The target was a DUF6504 domain-containing protein from an Armatimonadota bacterium.

Target sequence: MIDRGIQVILNSRHSPVAFEWQGRMRRVKEVQECWRLAGAWWDGAGERTFFRVLTTHGGIYELCFDHAKSAWTLSRVTD

Starting nanobody, numbered sequentially along the chain: EVQLVESGGGLVQAGGSLRLSCVASGILVRDHILAWYRQPPGNERDWVATISNLQTVYADSVKGRFTVSRDNAKNTLYLQMNSLEPEDTATYYCWDLDTDIWGQGTLVTVSS

Predicted structure:
């Protein structure tokens, strides 16, 4: 699992269309899946929304939005 | 056909400022996601900033010093570069994410 901060570009429906990874803006071809995990109430953890995306160059990435931090991270890279 | 033409590059002293322009044709800048990249001499192209209708995002190395803006009436994307450092020396490119079209680049040289 990778938990590195990234910058994500959204369309008007707030779906990812690009994200920065390793100094390059990667273009999203397709959002394959979107799911949410609730945070643990008792420890203050926030809700997270995950997107599994296919890039135009063929990589599959899981992007995570942490609603409490309003921040994006890259959680998984699958070739 | 889509074209992007950068201009405004040149020689500038460290600590100085420079504004680059990217004039678009064949697209409307207000409708597209556009980015600036730079290629330092002998290195790969590095992402600098991206602008859309919803947000503008910057690479950490330029945040607070560079500002991207658009003039929809002139169909032009701008990069305002302040507090320039020698490490900012590069050829700067604009890129249209939606069409995957690049400009030819404009050279910025920052001297000490």
């Amino acid at each position: 699992m990778i938990d590195r901060g990234i910058q994500v570009i959204l369309n008007s429906r707030h779906s990812p269309v690009a994200f920065e990874w390793q100094g390059r803006m990667r273009r999203v071809k397709e959002v394959q899946e979107c799911w949410r995990l609730a945070g643990a109430w008792w420890d203050g953890a926030g809700e997270r929304t995950f997107f599994r995306v296919l890039t135009t160059h063929g990589g599959i990435y899981e992007l995570c939005f942490d609603h409490a931090k309003s921040a994006w991270t890259l959680s998984r890279v699958t070739d | 056909e889509v074209q992007l033409v950068e201009s405004g590059g040149g020689l500038v002293q460290a600590g100085g400022s420079l504004r680059l322009s990217c004039v678009a044709s064949g697209i409307l800048v207000r409708d597209h996601i556009l980015a600036w990249y730079r290629q330092p001499p002998g290195n790969e192209r590095d992402w600098v900033a991206t602008i859309s209708n919803l947000q503008t995002v910057y690479a950490d190395s330029v945040k607070g010093r560079f500002t991207v803006s658009r003039d929809n009436a002139k169909n032009t994307l701008y990069l305002q570069m302040n507090s320039l450092e020698p490490e900012d020396t590069a050829t700067y490119y604009c890129w249209d994410l939606d069409t995957d079209i690049w400009g030819q680049g404009t050279l910025v040289t920052v001297s000490s």

All structures and binding effects here were computed predictions, not measurements.

## Mutant 1: Tyr58Thr

The binder's Tyr58, in CDR2, made a backbone hydrogen bond to target Gln7. Put simply, Tyr58Thr was predicted to leave binding about as tight, so the starting design remained the incumbent. Threonine kept the bond, which needed no particular side chain.

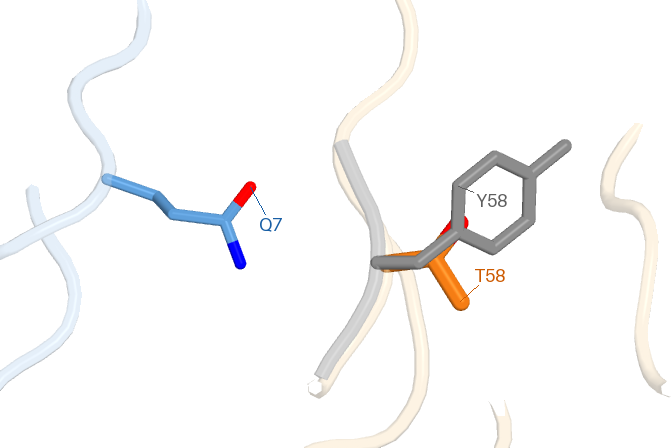
Tyr58Thr beside target Gln7, with the old side chain gray, the new one orange and target residues blue. These views use one predicted model apiece and draw its polar contacts as dashes; the discussion ignores those that don't recur across predictions.

## Mutant 2: Val57Ile

Val57, in CDR2, rested against target Gln7 and Ile9. Carrying Val57Ile, the binder was predicted to bind more readily and became the incumbent. Isoleucine also reached target Met25, its extra carbon probably filling out a hydrophobic patch. The binder's Thr50 and Leu97 now met that methionine too, and Leu54 reached target Ser12, though Leu97 left target Arg27.

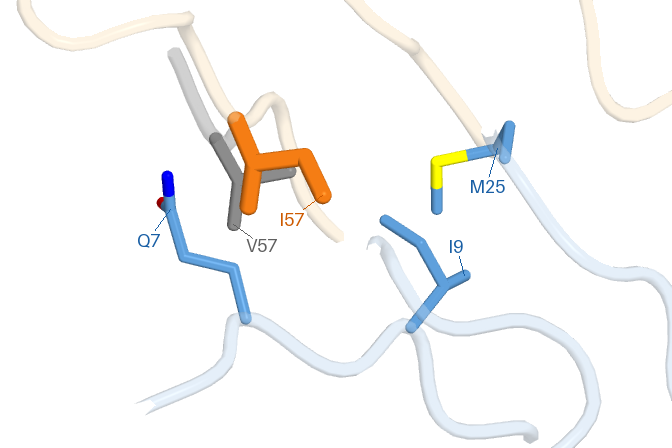
Val57Ile with target Gln7, Ile9 and Met25.

## Mutant 3: Leu54Asn

Leu54, in CDR2, lay against target Asn11 and Ser12. Upon Leu54Asn, the modelled complex formed about as readily, and leucine stayed. Asparagine only grazed target Leu10, suggesting that the lost contacts contributed little.

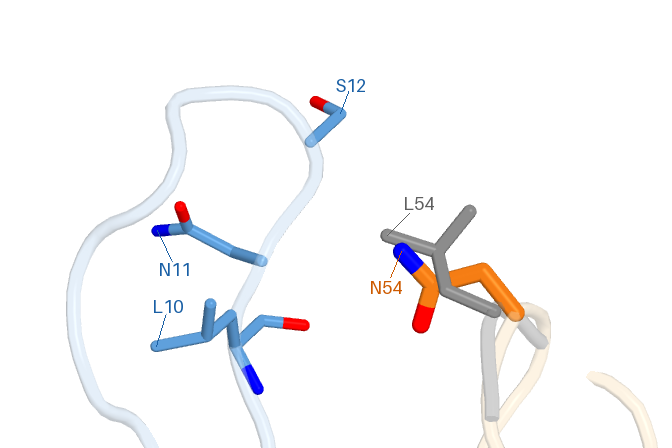
Leu54Asn with target Leu10, Asn11 and Ser12.

## Mutant 4: Gln55Met/Tyr58Thr

Gln55, in CDR2, hydrogen-bonded to the backbone of target Val8 and Leu10 and touched Ile9, while Tyr58 bonded to target Gln7. The pair's predicted affinity came out ahead of the incumbent's, and both changes were kept. Methionine traded the hydrogen bonds for nonpolar contact with target Ile9 and Leu10, and Thr58 retained its backbone bond. Although Tyr58Thr had been neutral earlier, methionine was not tested alone, so the gain belonged to the pair.

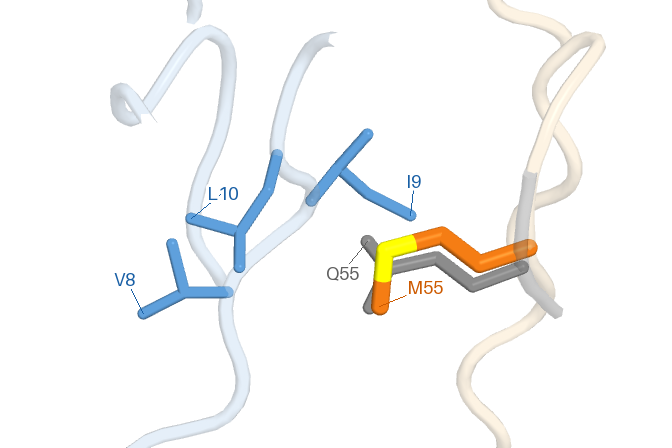
Gln55Met with target Val8, Ile9 and Leu10.

## Mutant 5: Ser52Thr

Ser52, in CDR2, just brushed target Ile9. Predicted binding after Ser52Thr was much weaker, and serine stayed. No reliable binding arrangement emerged; perhaps there was no room for an added methyl group.

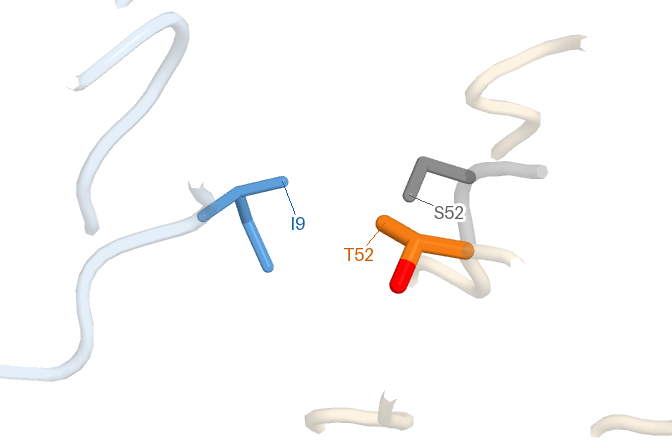
Ser52Thr beside target Ile9.

## Mutant 6: Ile57Tyr

Ile57 nestled among target Gln7, Ile9 and Met25. The model said Ile57Tyr greatly weakened the interface, so it was dropped. The binder could not be placed with confidence. A site that accepted valine and preferred isoleucine was probably too tight for an aromatic ring.

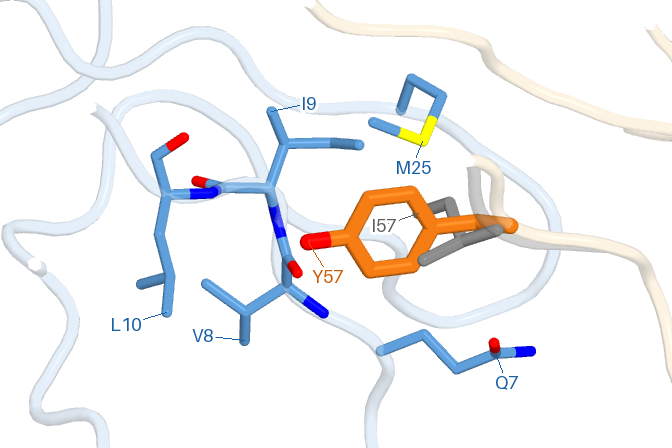
Ile57Tyr laid onto the earlier pose, with target Gln7, Ile9 and Met25.

## Mutant 7: Asp98Tyr

Asp98, in CDR3, formed a salt bridge with target Arg27. Put simply, Asp98Tyr was predicted to make the binder stick more tightly, giving a new incumbent. Tyr98 lay against that arginine and made a backbone hydrogen bond to it. Aromatic rings pair well with arginine's flat, charged end, which may have outweighed the salt bridge. The binder's Trp95 gained contact with target Met25 as Leu97 lost it, and Ile33 eased away from target Val17.

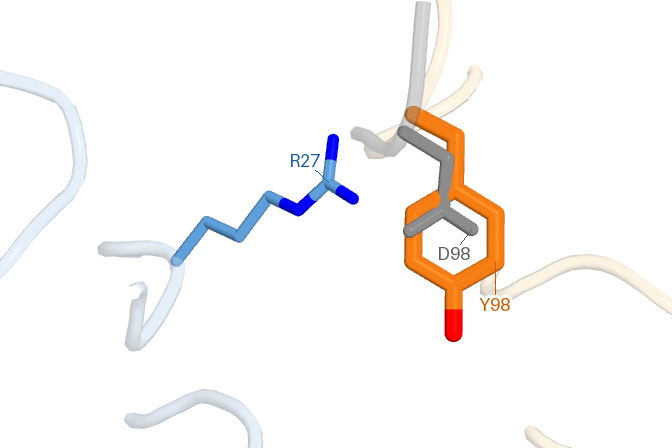
Asp98Tyr beside target Arg27.

## Mutant 8: Leu97Tyr

Leu97, in CDR3, now leaned on target Arg27. With Leu97Tyr, the binder was expected to bind far less readily, and leucine stayed. The prediction settled on no clear pose. The ring that suited position 98 may have been too bulky one residue earlier.

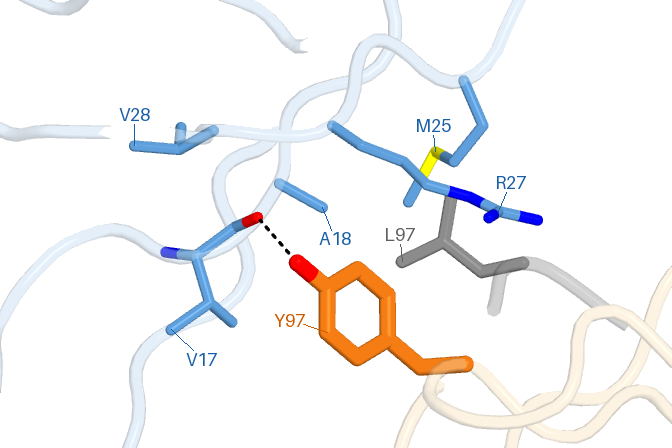
Leu97Tyr with target Val17, Ala18, Met25, Arg27 and Val28.

## Mutant 9: Leu97Pro

Proline next replaced the same leucine beside target Arg27. Upon Leu97Pro, the modelled complex formed far less readily, and the incumbent stood. The binder's placement was uncertain. Proline is shorter and constrains the backbone, so it may have both lost contact and distorted CDR3.

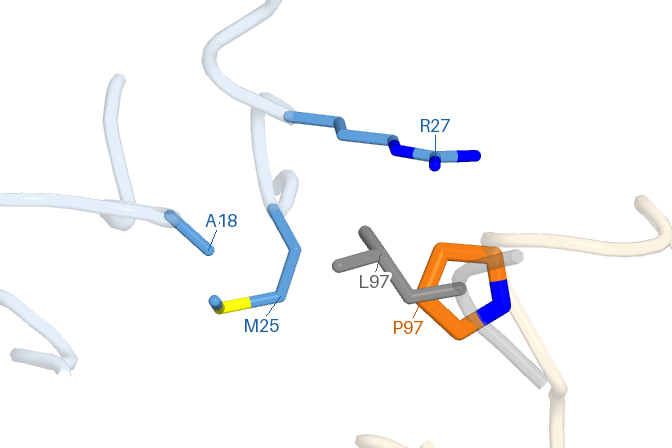
Leu97Pro laid onto the earlier pose, with target Ala18, Met25 and Arg27.

## Mutant 10: Ala59Ser

Ala59, in CDR2, scarcely reached target Gln7. The predicted affinity of Ala59Ser came out about even with the incumbent's, so alanine stayed. Serine's contact was equally faint, its hydroxyl apparently adding nothing at this edge.

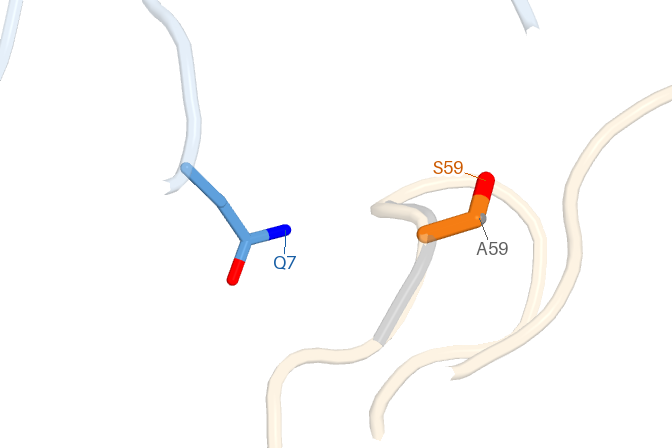
Ala59Ser beside target Gln7.

## Mutant 11: Ile33Trp

Ile33, in CDR1, lightly touched target Ile9 and Val17. Computed binding after Ile33Trp was far weaker, and the change was discarded. No dependable complex appeared. Light contact evidently did not mean room for tryptophan.

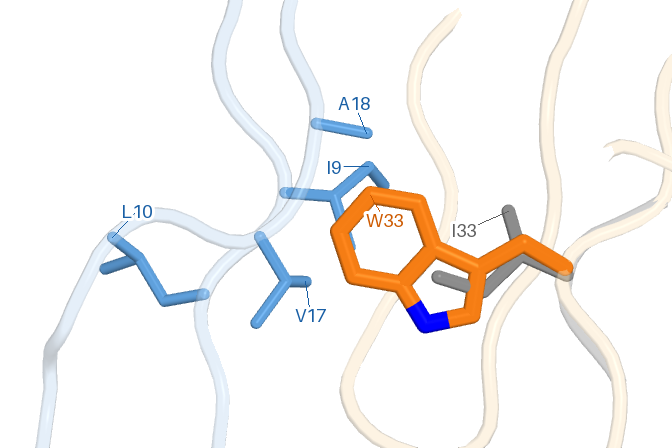
Ile33Trp laid onto the earlier pose, with target Ile9, Leu10, Val17 and Ala18.

## Mutant 12: Ser52Val/Ile57Glu

Ser52 skimmed target Ile9, while Ile57 contacted target Gln7, Ile9 and Met25. The model said Ser52Val/Ile57Glu severely weakened the interface, and neither change was kept. No convincing pose remained. Valine branches like the earlier threonine, and glutamate brought charge to a hydrophobic patch, so either could have been responsible.

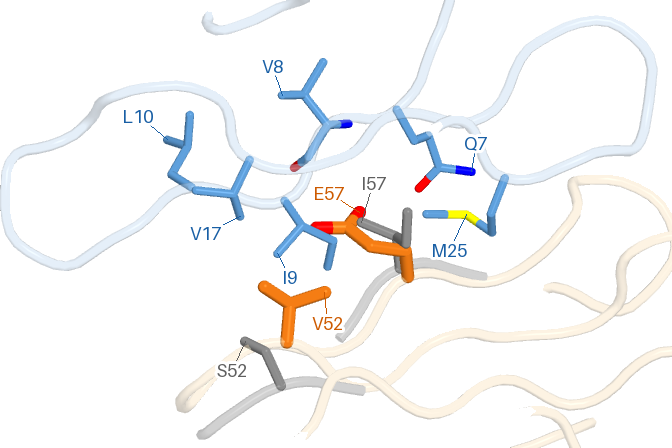
Ser52Val/Ile57Glu laid onto the earlier pose, with target Gln7, Ile9, Val17 and Met25.

## Mutant 13: Met55Val

Met55 lay along target Ile9 and Leu10. Put simply, Met55Val was predicted to loosen binding greatly, so methionine stayed. Valine held no consistent contact and was probably too short. The binder's Leu54 also lost target Ser12, although Ile33 settled against target Ile9.

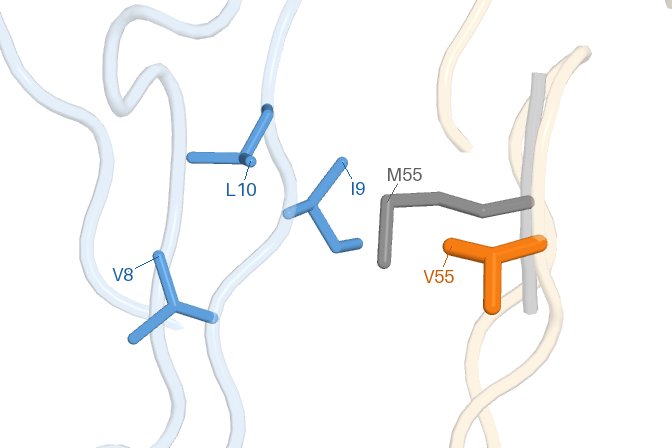
Met55Val with target Val8, Ile9 and Leu10.

## Mutant 14: Met55Gln

Met55, against target Ile9 and Leu10, was returned to glutamine. Bearing Met55Gln, the binder was predicted to bind much as before, and the incumbent stood. Glutamine touched target Ile9 and restored the hydrogen bonds to the backbone of Val8 and Leu10. Reach therefore seemed to matter more than polarity here.

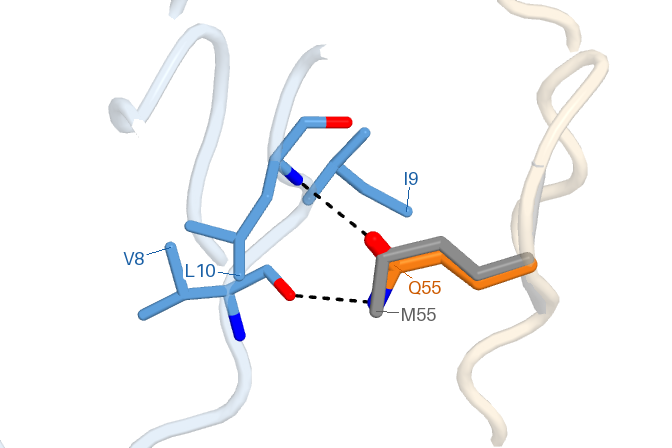
Met55Gln with target Val8, Ile9 and Leu10.

## Mutant 15: Ile33Asn

Ile33 sat at the fringe of target Ile9 and Val17. Upon Ile33Asn, the complex was predicted to form much less readily, so isoleucine stayed. No trustworthy pose resulted. The faint contacts hardly explained this, but together with tryptophan's result it suggested a need for a medium-sized hydrophobic residue, perhaps to support the binder's own loops.

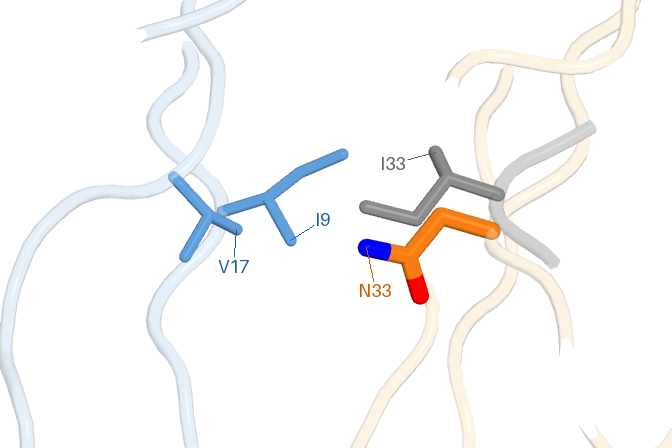
Ile33Asn with target Ile9 and Val17.

## Mutant 16: Thr50Ile

Thr50, in CDR2, pressed against target Ile9 and Met25. The computed affinity of Thr50Ile fell far behind the incumbent's, and threonine stayed. Isoleucine kept both contacts, but the binder's framework lost others: Tyr37 its contact with target Arg24 and hydrogen bond to the Met25 backbone, and Trp47 its backbone bond with target Gly23. The extra bulk probably shifted the binder. New contacts from Ile33 to target Asn11 and Val17, and a salt bridge from Glu44 to target Arg24, did not compensate.

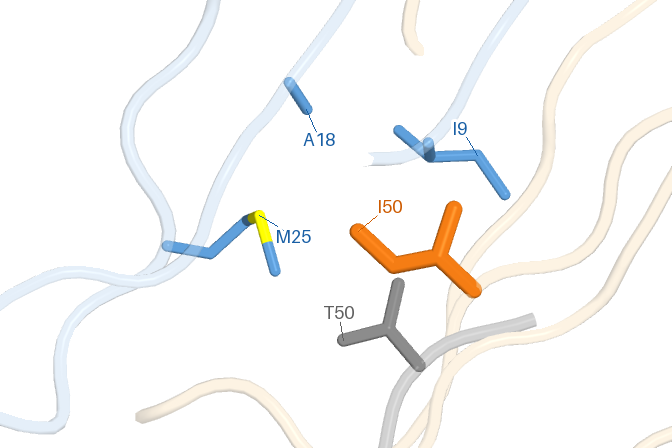
Thr50Ile with target Ile9, Ala18 and Met25.

## Mutant 17: Leu97Gln

Leu97, resting on target Arg27, became glutamine. Predicted binding after Leu97Gln was much weaker, and the incumbent stood. Gln97 touched target Leu10 and hydrogen-bonded to the backbone of Val8 and Leu10, implying a different pose. As with tyrosine and proline, the original fit seemed to depend on leucine's size and nonpolar shape.

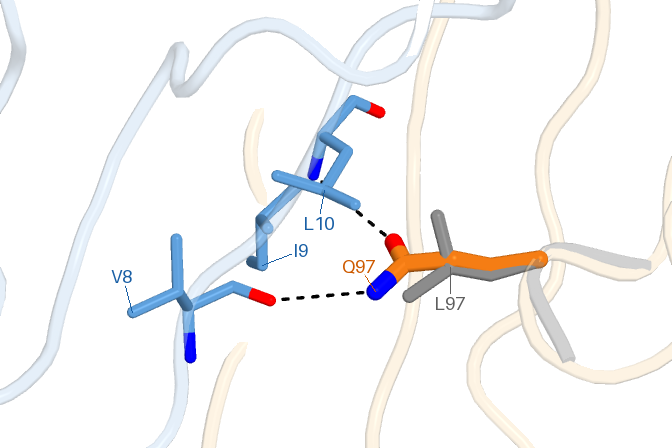
Leu97Gln with target Val8, Ile9 and Leu10, the old binder laid onto the new pose.

## What the target wanted

The best design was mutant 7, carrying Gln55Met/Val57Ile/Tyr58Thr/Asp98Tyr. It was predicted to bind far better than the starting nanobody, with a confidently modelled interface.

Final sequence: EVQLVESGGGLVQAGGSLRLSCVASGILVRDHILAWYRQPPGNERDWVATISNLMTITADSVKGRFTVSRDNAKNTLYLQMNSLEPEDTATYYCWDLYTDIWGQGTLVTVSS

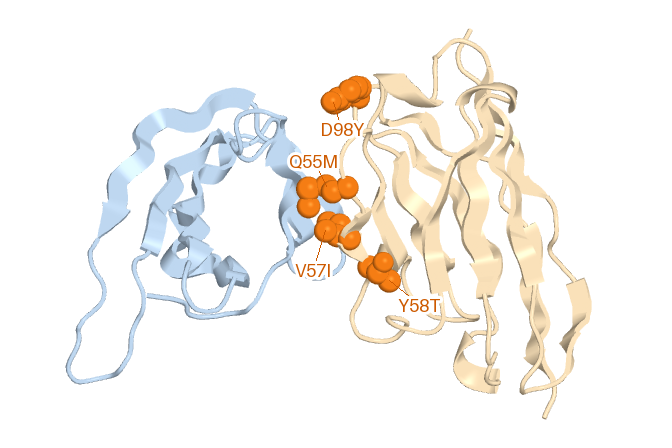
The final complex, with the target pale blue, the binder pale orange and the changed side chains as orange spheres.

The predictions favored close, mostly nonpolar packing around target Ile9 and Met25, using isoleucine at binder position 57, a compact threonine at 50 and a long methionine or glutamine at 55. At target Arg27, they favored leucine at binder position 97 and tyrosine over aspartate at 98. The binder's Tyr37, Trp47 and Trp95, never varied, held the target around Gly23 to Met25, with the first two bonding to its backbone. Binder positions 54, 58 and 59 tolerated the replacements tried.

The predictions argued against extra bulk at binder positions 50 and 52, large rings at 33, 57 and 97, a short side chain at 55, polar replacements at 33 and 97, and proline at 97.